User: The target is a DUF4440 domain-containing protein from Rhodanobacteraceae, and its site spans several strands and loops.

Target sequence: MKGTLYGAFVALALAAQCLQAQPSGQAAQDGSTNQDALYRTVSDLDSEFFGAFNSCDAPGQLERHASFLDPSVEFYHDNGGVSWTRQDYVEKTRKNVCGNFRRKLTPGSLEVYPIKGFGAIEEGDQTFCDIKSKKCFGEAKFLIVWHQTPGGWRATRVFSYGHHAIK

Starting minibinder: GYVFDDRFASIIFLMIEFFRQELAKNGEVDPAFLERIRELSENHPNEEVRKAAKEALEAYDAR

In silico complex, binder last:
Amino acid sequence: MKGTLYGAFVALALAAQCLQAQPSGQAAQDGSTNQDALYRTVSDLDSEFFGAFNSCDAPGQLERHASFLDPSVEFYHDNGGVSWTRQDYVEKTRKNVCGNFRRKLTPGSLEVYPIKGFGAIEEGDQTFCDIKSKKCFGEAKFLIVWHQTPGGWRATRVFSYGHHAIK
Amino acid sequence: GYVFDDRFASIIFLMIEFFRQELAKNGEVDPAFLERIRELSENHPNEEVRKAAKEALEAYDAR
């Protein structure tokens, strides 16, 4: 059996100089403009998507949150199982999330990777905090696959995993 | 077309890990999930994806 750590991590380590850091020298100011723009776009998407999630007990906010979801979205939660449809995800969110807790992106954890011809992968760490007590009770990793369509960016796959308690 | 970028392979490995976790926790998996893993094991263009999916199916069969 070959090592299953073949993923991006091995590729990154294998190509110690895959950044082509030399093409534009040390200051890739113009060369990084598209990457900086993508990062900003996805950062804004995260803020809007989870801003609506965090306030989804308010009128219209759950619908706004859901408007970011592709019709074919699947949501993978390592403790809660898989939501195979947008409708199932929305109903579980209404029942379990809205008015109960909010999600915070862990500062400095956001990573964004382009998917040529498709969109982007967003990864990072997140915490969950009770709305009433404001106590943060859990942490997890997340990954979102964003598809850039003519009508806007849509989440097609959402993963929330590595959930563990805080304190 | 089918997307077989290395970045999608990493996402699929994560999906397969969820399959294994669901199986370990519940002793069974959603039929739709099983269908997806079977399809990946047979048809995905990336050999490592097919191998990982087949191993997940072996774990399912051994339950």
């Amino acid at each position: 059996m070959k090592g299953t750590l073949y993923g991006a991590f091995v590729a990154l380590a294998l190509a110690a100089q895959c950044l082509q850091a030399q093409p534009s020298g040390q200051a890739a100011q113009d060369g990084s403009t598209n990457q900086d723009a993508l990062y900003r776009t996805v950062s804004d998407l995260d803020s809007e998507f989870f801003g609506a999630f965090n306030s989804c007990d308010a009128p219209g906010q759950l619908e706004r949150h859901a408007s970011f979801l592709d019709p074919s979205v699947e949501f993978y939660h390592d403790n809660g199982g898989v939501s195979w449809t947008r409708q199932d995800y929305v109903e579980k969110t209404r029942k379990n999330v809205c008015g109960n807790f909010r999600r915070k992106l862990t500062p400095g954890s956001l990573e964004v990777y382009p998917i040529k011809g498709f969109g982007a992968i967003e990864e990072g760490d997140q915490t969950f905090c009770d709305i009433k007590s404001k106590k943060c009770f859990g942490e997890a990793k997340f990954l979102i696959v964003w598809h850039q369509t003519p009508g806007g960016w849509r989440a097609t796959r959402v993963f929330s995993y590595g959930h563990h308690a805080i304190k | 077309g089918y997307v077989f970028d290395d970045r999608f392979a990493s996402i699929i490995f994560l999906m397969i890990e969820f399959f294994r976790q669901e199986l370990a926790k519940n002793g069974e998996v959603d039929p739709a999930f099983l269908e997806r893993i079977r399809e990946l094991s047979e048809n995905h263009p990336n050999e490592e994806v097919r191998k990982a999916a087949k191993e997940a199916l072996e774990a399912y069969d051994a339950r």

Model: The strands offer mostly hydrophobic side chains, while the loops add Asp78, Asn79 and Trp84. All structures, and all judgments of stronger, weaker or unchanged binding, are computed rather than measured. Substitutions are in the binder; residues with three-letter names are the target's unless marked otherwise.

User: Phenylalanine 18 touches Tyr76, His77, Asp78, Phe159 and Tyr161; aspartate 30 grazes Trp84. Is changing phenylalanine 18 to valine and aspartate 30 to glutamate bad news?

Model: No, predicted binding rises greatly, making this the parent sequence. Valine keeps Tyr76, Asp78 and Tyr161, glutamate hydrogen-bonds to Trp84, and a shifted pose brings binder Gln21 against the target. The smaller residue may let the first helix settle better, though neither substitution is isolated.

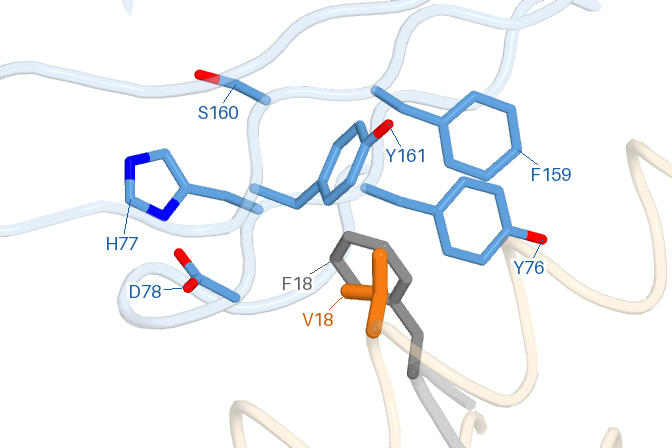
Phenylalanine 18 to valine near Tyr76, Asp78 and Tyr161, with the old side chain gray, the new orange and target residues blue. In every panel, a dashed line is a polar contact in that particular model; only those that persist from model to model count as bonds in the text.

User: Arginine 7 contacts Ile115 and Lys116; leucine 14 contacts Leu143, Phe159 and Tyr161. Would arginine 7 to proline with leucine 14 to histidine be a step backward?

Model: Yes, modelled binding worsens sharply. The binder docks differently, with proline by His77 and histidine by His163. Histidine probably suits the hydrophobic patch poorly.

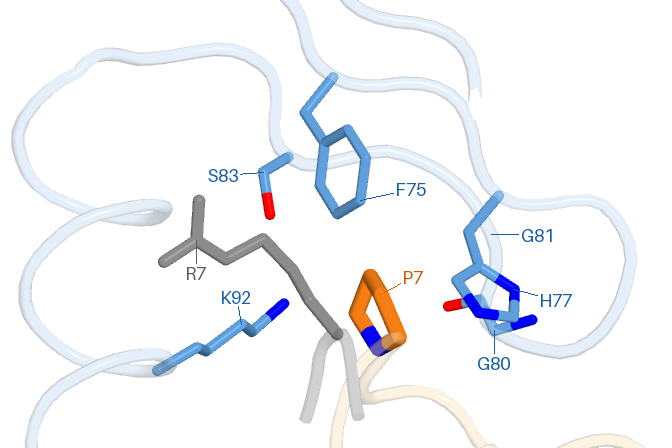
Arginine 7 to proline near Phe75 and His77, with the old binder overlaid on the new pose.

User: Valine 18 meets Tyr76, Asp78 and Tyr161; phenylalanine 33, in the second helix, meets Tyr76, Val82 and Trp84. How would valine 18 to tyrosine with phenylalanine 33 to tryptophan fare?

Model: Likely far worse than the parent sequence. No reliable pose emerges, so crowding by the larger rings is only a guess.

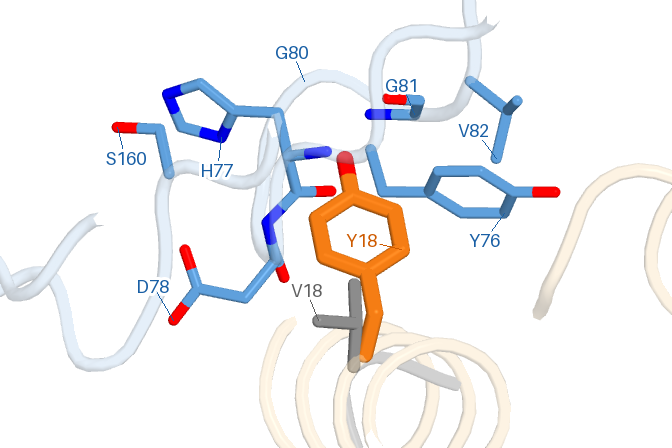
Valine 18 to tyrosine, overlaid on the earlier pose near Tyr76 and Asp78.

User: Predict the outcome of glutamine 21 to glutamate, glutamate 30 to aspartate and alanine 32 to aspartate. The glutamine touches Asp78, Tyr161 and Gly162; the others touch Trp84.

Model: Complex formation is predicted to be strongly disfavoured. Both aspartates reach Trp84, but the new glutamate sits beside Asp78, suggesting charge repulsion.

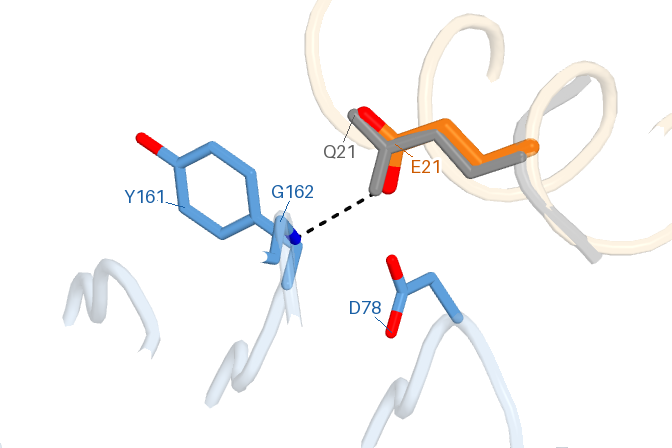
Glutamine 21 to glutamate beside Asp78, Tyr161 and Gly162.

User: Does binding improve with tyrosine 2 to phenylalanine, glutamate 30 to aspartate and phenylalanine 33 to leucine? The tyrosine touches Arg157; the others share Trp84.

Model: No, computed binding declines steeply. Position 2 loses Arg157, while 30 and 33 keep their partners in a shifted pose. Leucine may replace an aromatic ring poorly.

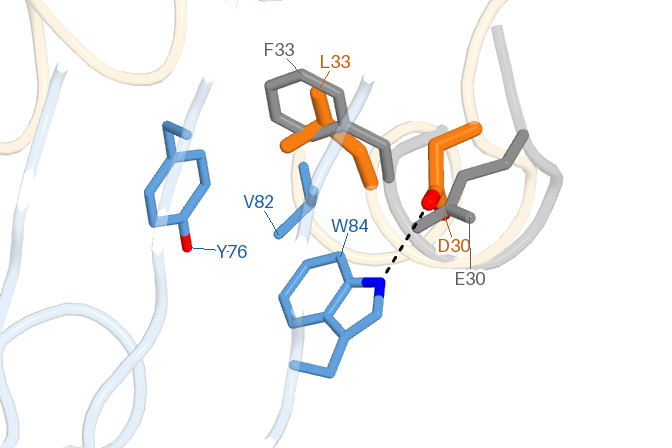
Phenylalanine 33 to leucine and glutamate 30 to aspartate, overlaid near Tyr76, Val82 and Trp84.

User: Would valine 18 to glutamate, glutamine 21 to glutamate and glutamate 22 to glutamine help or hurt? All three currently touch Asp78.

Model: Hurt badly, by prediction. There is no trustworthy pose, but two new acids near Asp78 would plausibly be repelled.

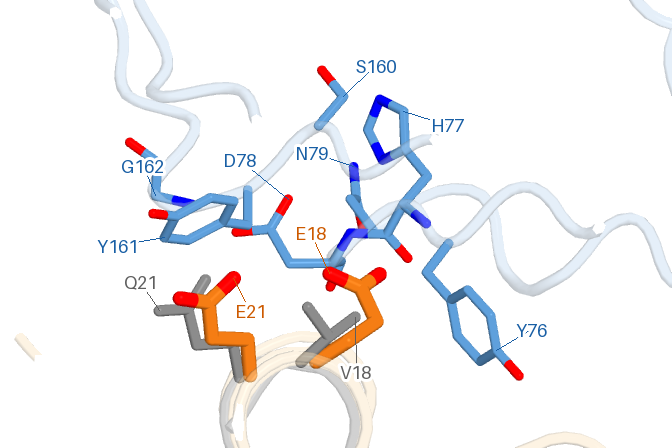
Valine 18 and glutamine 21 to glutamate, overlaid on the earlier pose near Asp78 and Tyr161.

User: Is arginine 7 to glutamate with isoleucine 11 to leucine bad news? The arginine bonds to Lys116's backbone; the isoleucine rests on Ile121, Leu143, Val145 and Phe159.

Model: Yes, predicted binding suffers. Glutamate finds no lasting partner, and leucine keeps only Leu143 and Val145. Position 11 may prefer branching near the backbone.

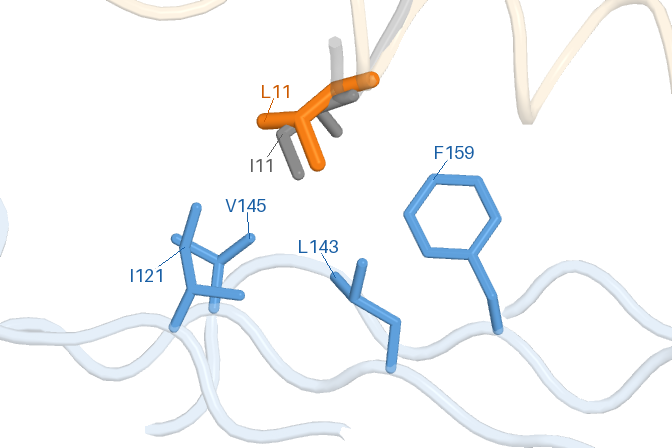
Isoleucine 11 to leucine among Ile121, Leu143, Val145 and Phe159.

User: Would leucine 14 to valine, lysine 25 to arginine and phenylalanine 33 to methionine be a step backward? Their partners include Leu143, Asp78 and Val82, respectively.

Model: Yes, a large one in the predictions. All three contacts vanish, including the lysine's salt bridge to Asp78; arginine touches only Asn79. Losing that bridge or the aromatic ring could explain it.

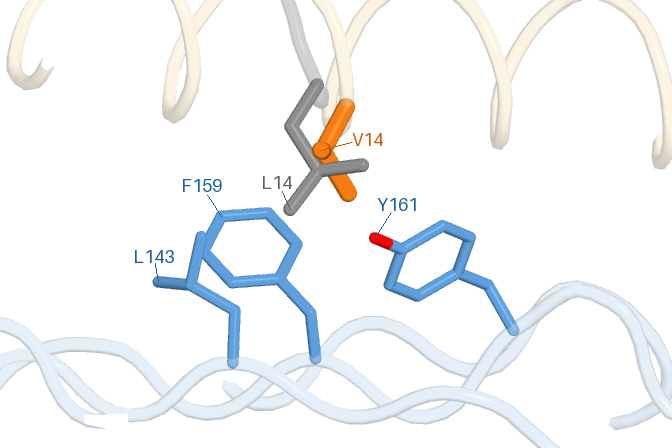
Leucine 14 to valine beside Leu143, Phe159 and Tyr161.

User: How would asparagine 26 to histidine, glutamate 30 to aspartate and phenylalanine 33 to arginine fare? The asparagine bonds to Asn79's backbone; the others lie against Trp84.

Model: Likely much worse. Histidine has no stable contact, and positions 30 and 33 move to Lys135 in a different pose, perhaps because arginine's charge suits the aromatic patch badly.

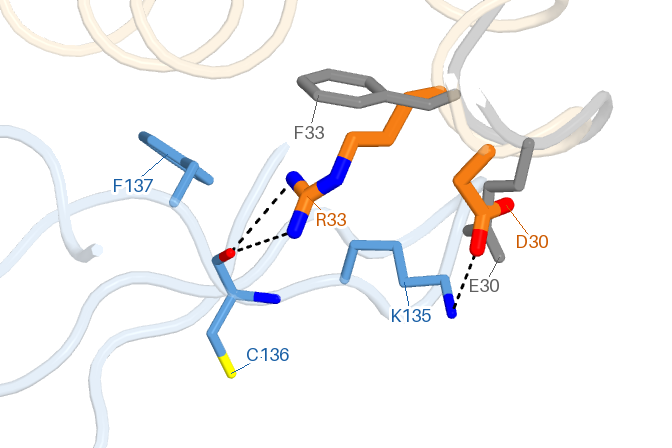
Phenylalanine 33 to arginine and glutamate 30 to aspartate, overlaid near Lys135 and Cys136.

User: Predict the effect of lysine 25 to glutamine, asparagine 26 to arginine and glutamate 30 to aspartate. They currently bond to Asp78 and His163, to Asn79, and to Trp84, respectively.

Model: Binding is expected to be far weaker. Glutamine trades the salt bridge for a hydrogen bond, and the others merely brush the target. The lysine's charge probably matters.

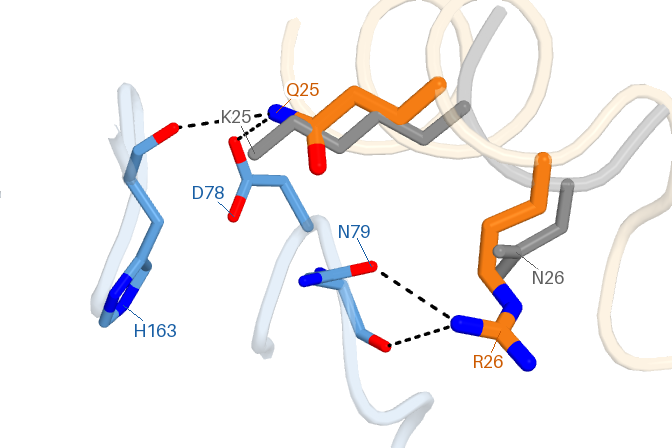
Lysine 25 to glutamine and asparagine 26 to arginine near Asp78, Asn79 and His163.

User: Does binding improve with phenylalanine 4 to aspartate, glutamine 21 to glutamate and glutamate 30 to aspartate? The first has no regular partner; the others touch Asp78 and Trp84, respectively.

Model: No, modelled binding declines. Position 4 stays free and 30 keeps its hydrogen bond, but 21 again puts an acid beside Asp78, a likely cost.

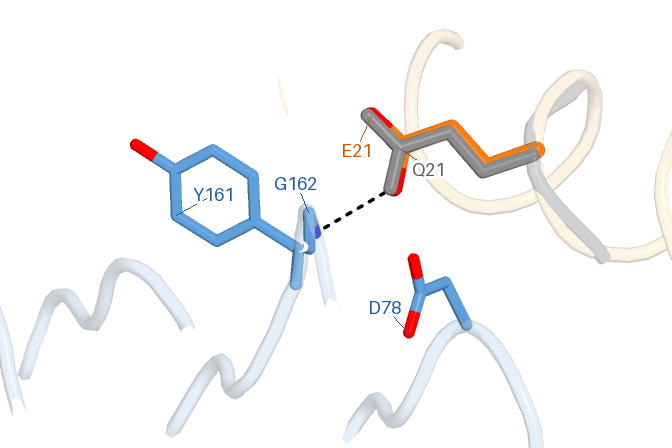
Glutamine 21 to glutamate near Asp78 and Gly162.

User: Would serine 10 to proline with glutamine 21 to leucine help or hurt? The serine lacks stable contacts; the glutamine bonds to Gly162's backbone.

Model: Neither, by prediction, so the parent sequence stays. Leucine loses that bond but still rests on Asp78 and Tyr161, suggesting the bond is dispensable.

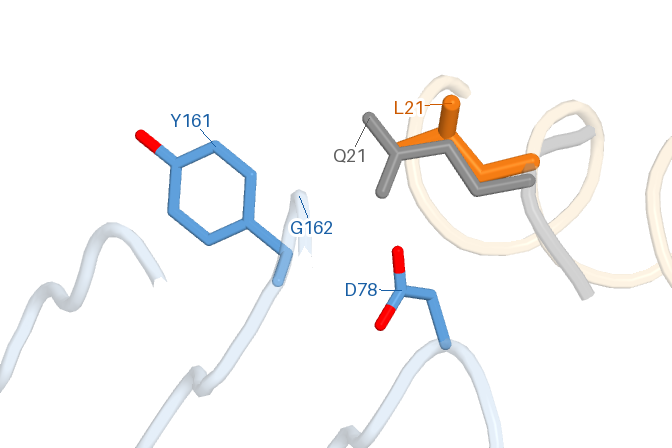
Glutamine 21 to leucine beside Asp78, Tyr161 and Gly162.

User: Are glutamine 21 to leucine, glutamate 22 to threonine and alanine 32 to arginine bad news? The first two touch Asp78, the alanine Trp84.

Model: No, predicted binding rises, and this variant becomes the parent sequence. Leucine meets Asp78 and Tyr161, threonine skims His77 and Asp78, arginine keeps Trp84, and binder Lys25 gains a hydrogen bond to Asn79. Removing an acid near Asp78 may help.

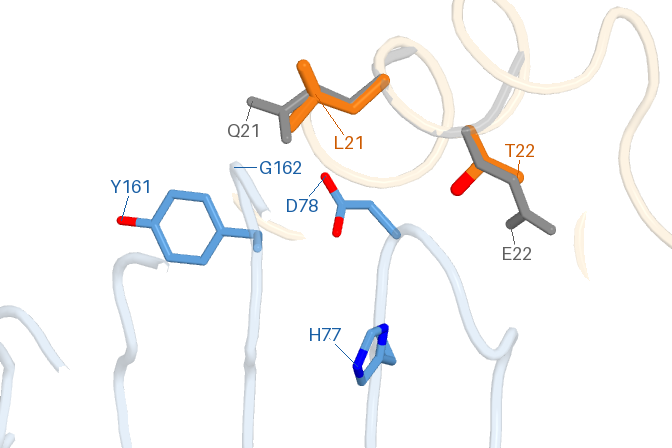
Glutamine 21 to leucine and glutamate 22 to threonine, overlaid near His77, Asp78 and Tyr161.

User: Would isoleucine 11 to valine, leucine 14 to valine and glutamate 30 to aspartate be a step backward? The first two share Leu143 and Phe159; the glutamate holds Trp84.

Model: No, a predicted step forward, giving a new parent sequence. All three keep their partners, while binder Met15 gains Phe159 and binder Glu17 gains Tyr161. Smaller side chains may seat the helix closer. The last two substitutions also occur in losing variants, so a group's result needn't apply to each member.

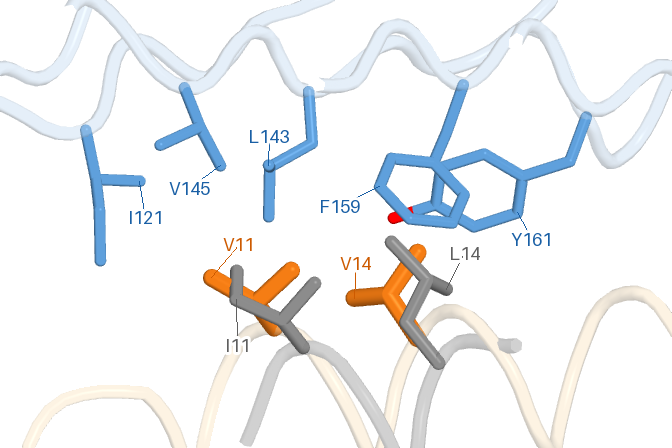
Isoleucine 11 and leucine 14 to valine near Ile121, Leu143 and Phe159.

User: How would tyrosine 2 to phenylalanine, asparagine 26 to glutamine and phenylalanine 33 to tyrosine fare? Position 2 is now free, 26 grazes Asp78 and Asn79, and 33 touches Tyr76, Val82 and Trp84.

Model: Likely on par with the parent sequence, which stays. Position 2 gains Arg157 and the others' contacts persist, suggesting tyrosine's ring serves equally well at 33.

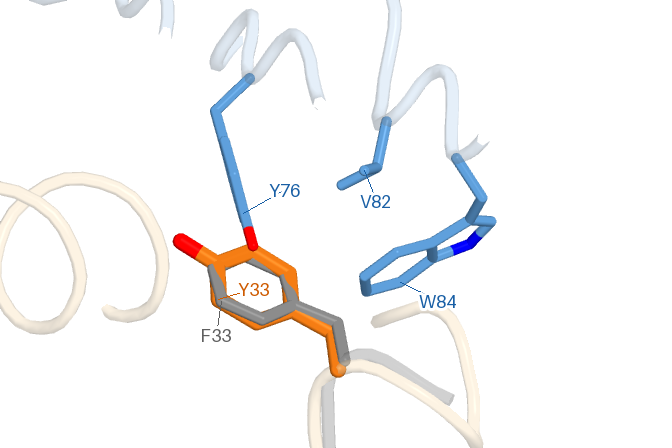
Phenylalanine 33 to tyrosine among Tyr76, Val82 and Trp84.

User: Does binding improve with arginine 7 to phenylalanine, phenylalanine 8 to tyrosine and valine 14 to glutamine? Their partners include Lys116, Val145 and Leu143, respectively.

Model: No, computed binding falls sharply. Position 7 swaps Lys116 for Ile115, and 8 loses Val145. Glutamine hydrogen-bonds to Tyr161, but its polarity may be costly on this hydrophobic surface.

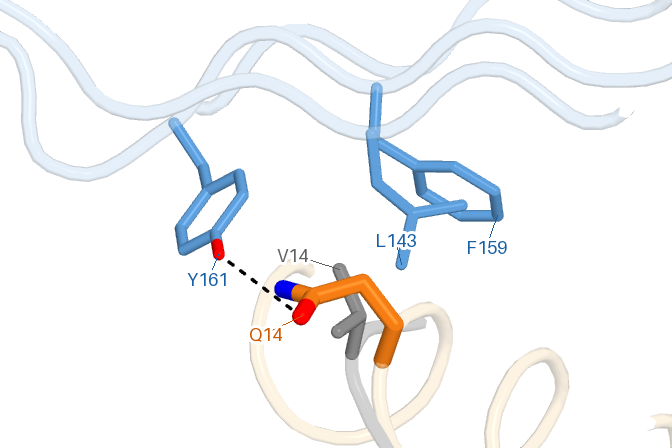
Valine 14 to glutamine beside Leu143, Phe159 and Tyr161.

User: Would phenylalanine 33 to tyrosine with serine 41 to alanine help or hurt? The ring meets Tyr76, Val82 and Trp84; the serine has no lasting contact.

Model: Neither, in the predictions, and the parent sequence is kept. Contacts are unchanged, so either ring seems to fit.

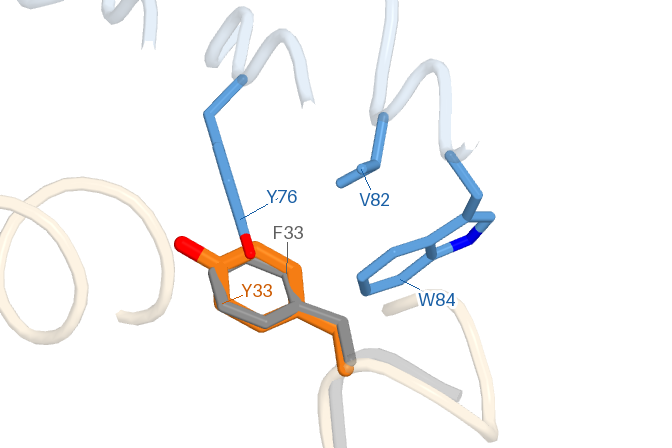
Phenylalanine 33 to tyrosine near Tyr76 and Trp84.

User: Are valine 14 to leucine, valine 18 to phenylalanine and lysine 25 to glutamate bad news? Both valines touch Tyr161; the lysine bonds to Asp78, Asn79 and His163.

Model: Yes, predicted binding suffers greatly. The larger residues make their starting contacts, but the pose shifts and glutamate loses the lysine's partners. Charge reversal and added bulk may both contribute.

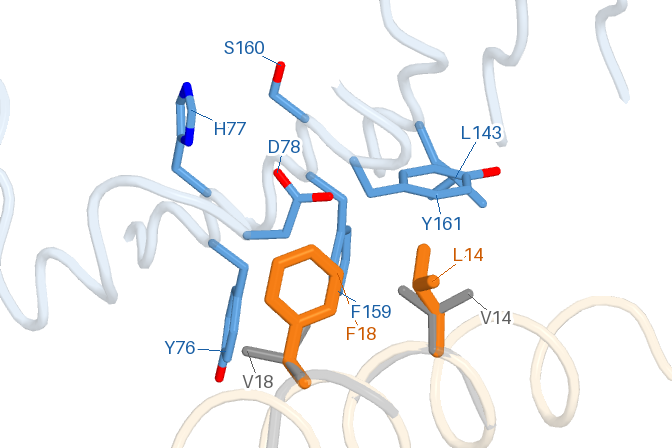
Valine 18 to phenylalanine and valine 14 to leucine, overlaid near Tyr76, Phe159 and Tyr161.

User: Which design is best overall?

Model: The variant carrying valines at 11, 14 and 18, leucine 21, threonine 22 and arginine 32, with position 30 back to aspartate. It is predicted to bind far better than the start, with a confidently modelled interface.

Final sequence: GYVFDDRFASVIFVMIEVFRLTLAKNGEVDPRFLERIRELSENHPNEEVRKAAKEALEAYDAR

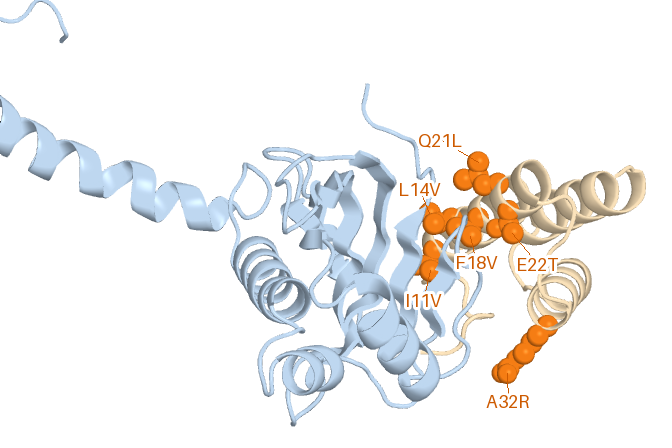
The final complex, target pale blue and binder pale orange, with side chains that differ from the start as orange spheres.

User: What does this target want from a binder?

Model: The predictions favour compact hydrophobic residues at binder positions 11, 14 and 18 against the strands, supported by binder Phe8 and Met15. They favour an uncharged residue at 21, lysine at 25 to pair with Asp78, and phenylalanine or tyrosine at 33 against Tyr76, Val82 and Trp84. Either acid at 30 can hydrogen-bond to Trp84.

They disfavour acids facing Asp78, large rings at 18, polar residues at 14, and tryptophan or non-aromatic replacements at 33. Every variant combines substitutions, so these individual preferences remain inferences.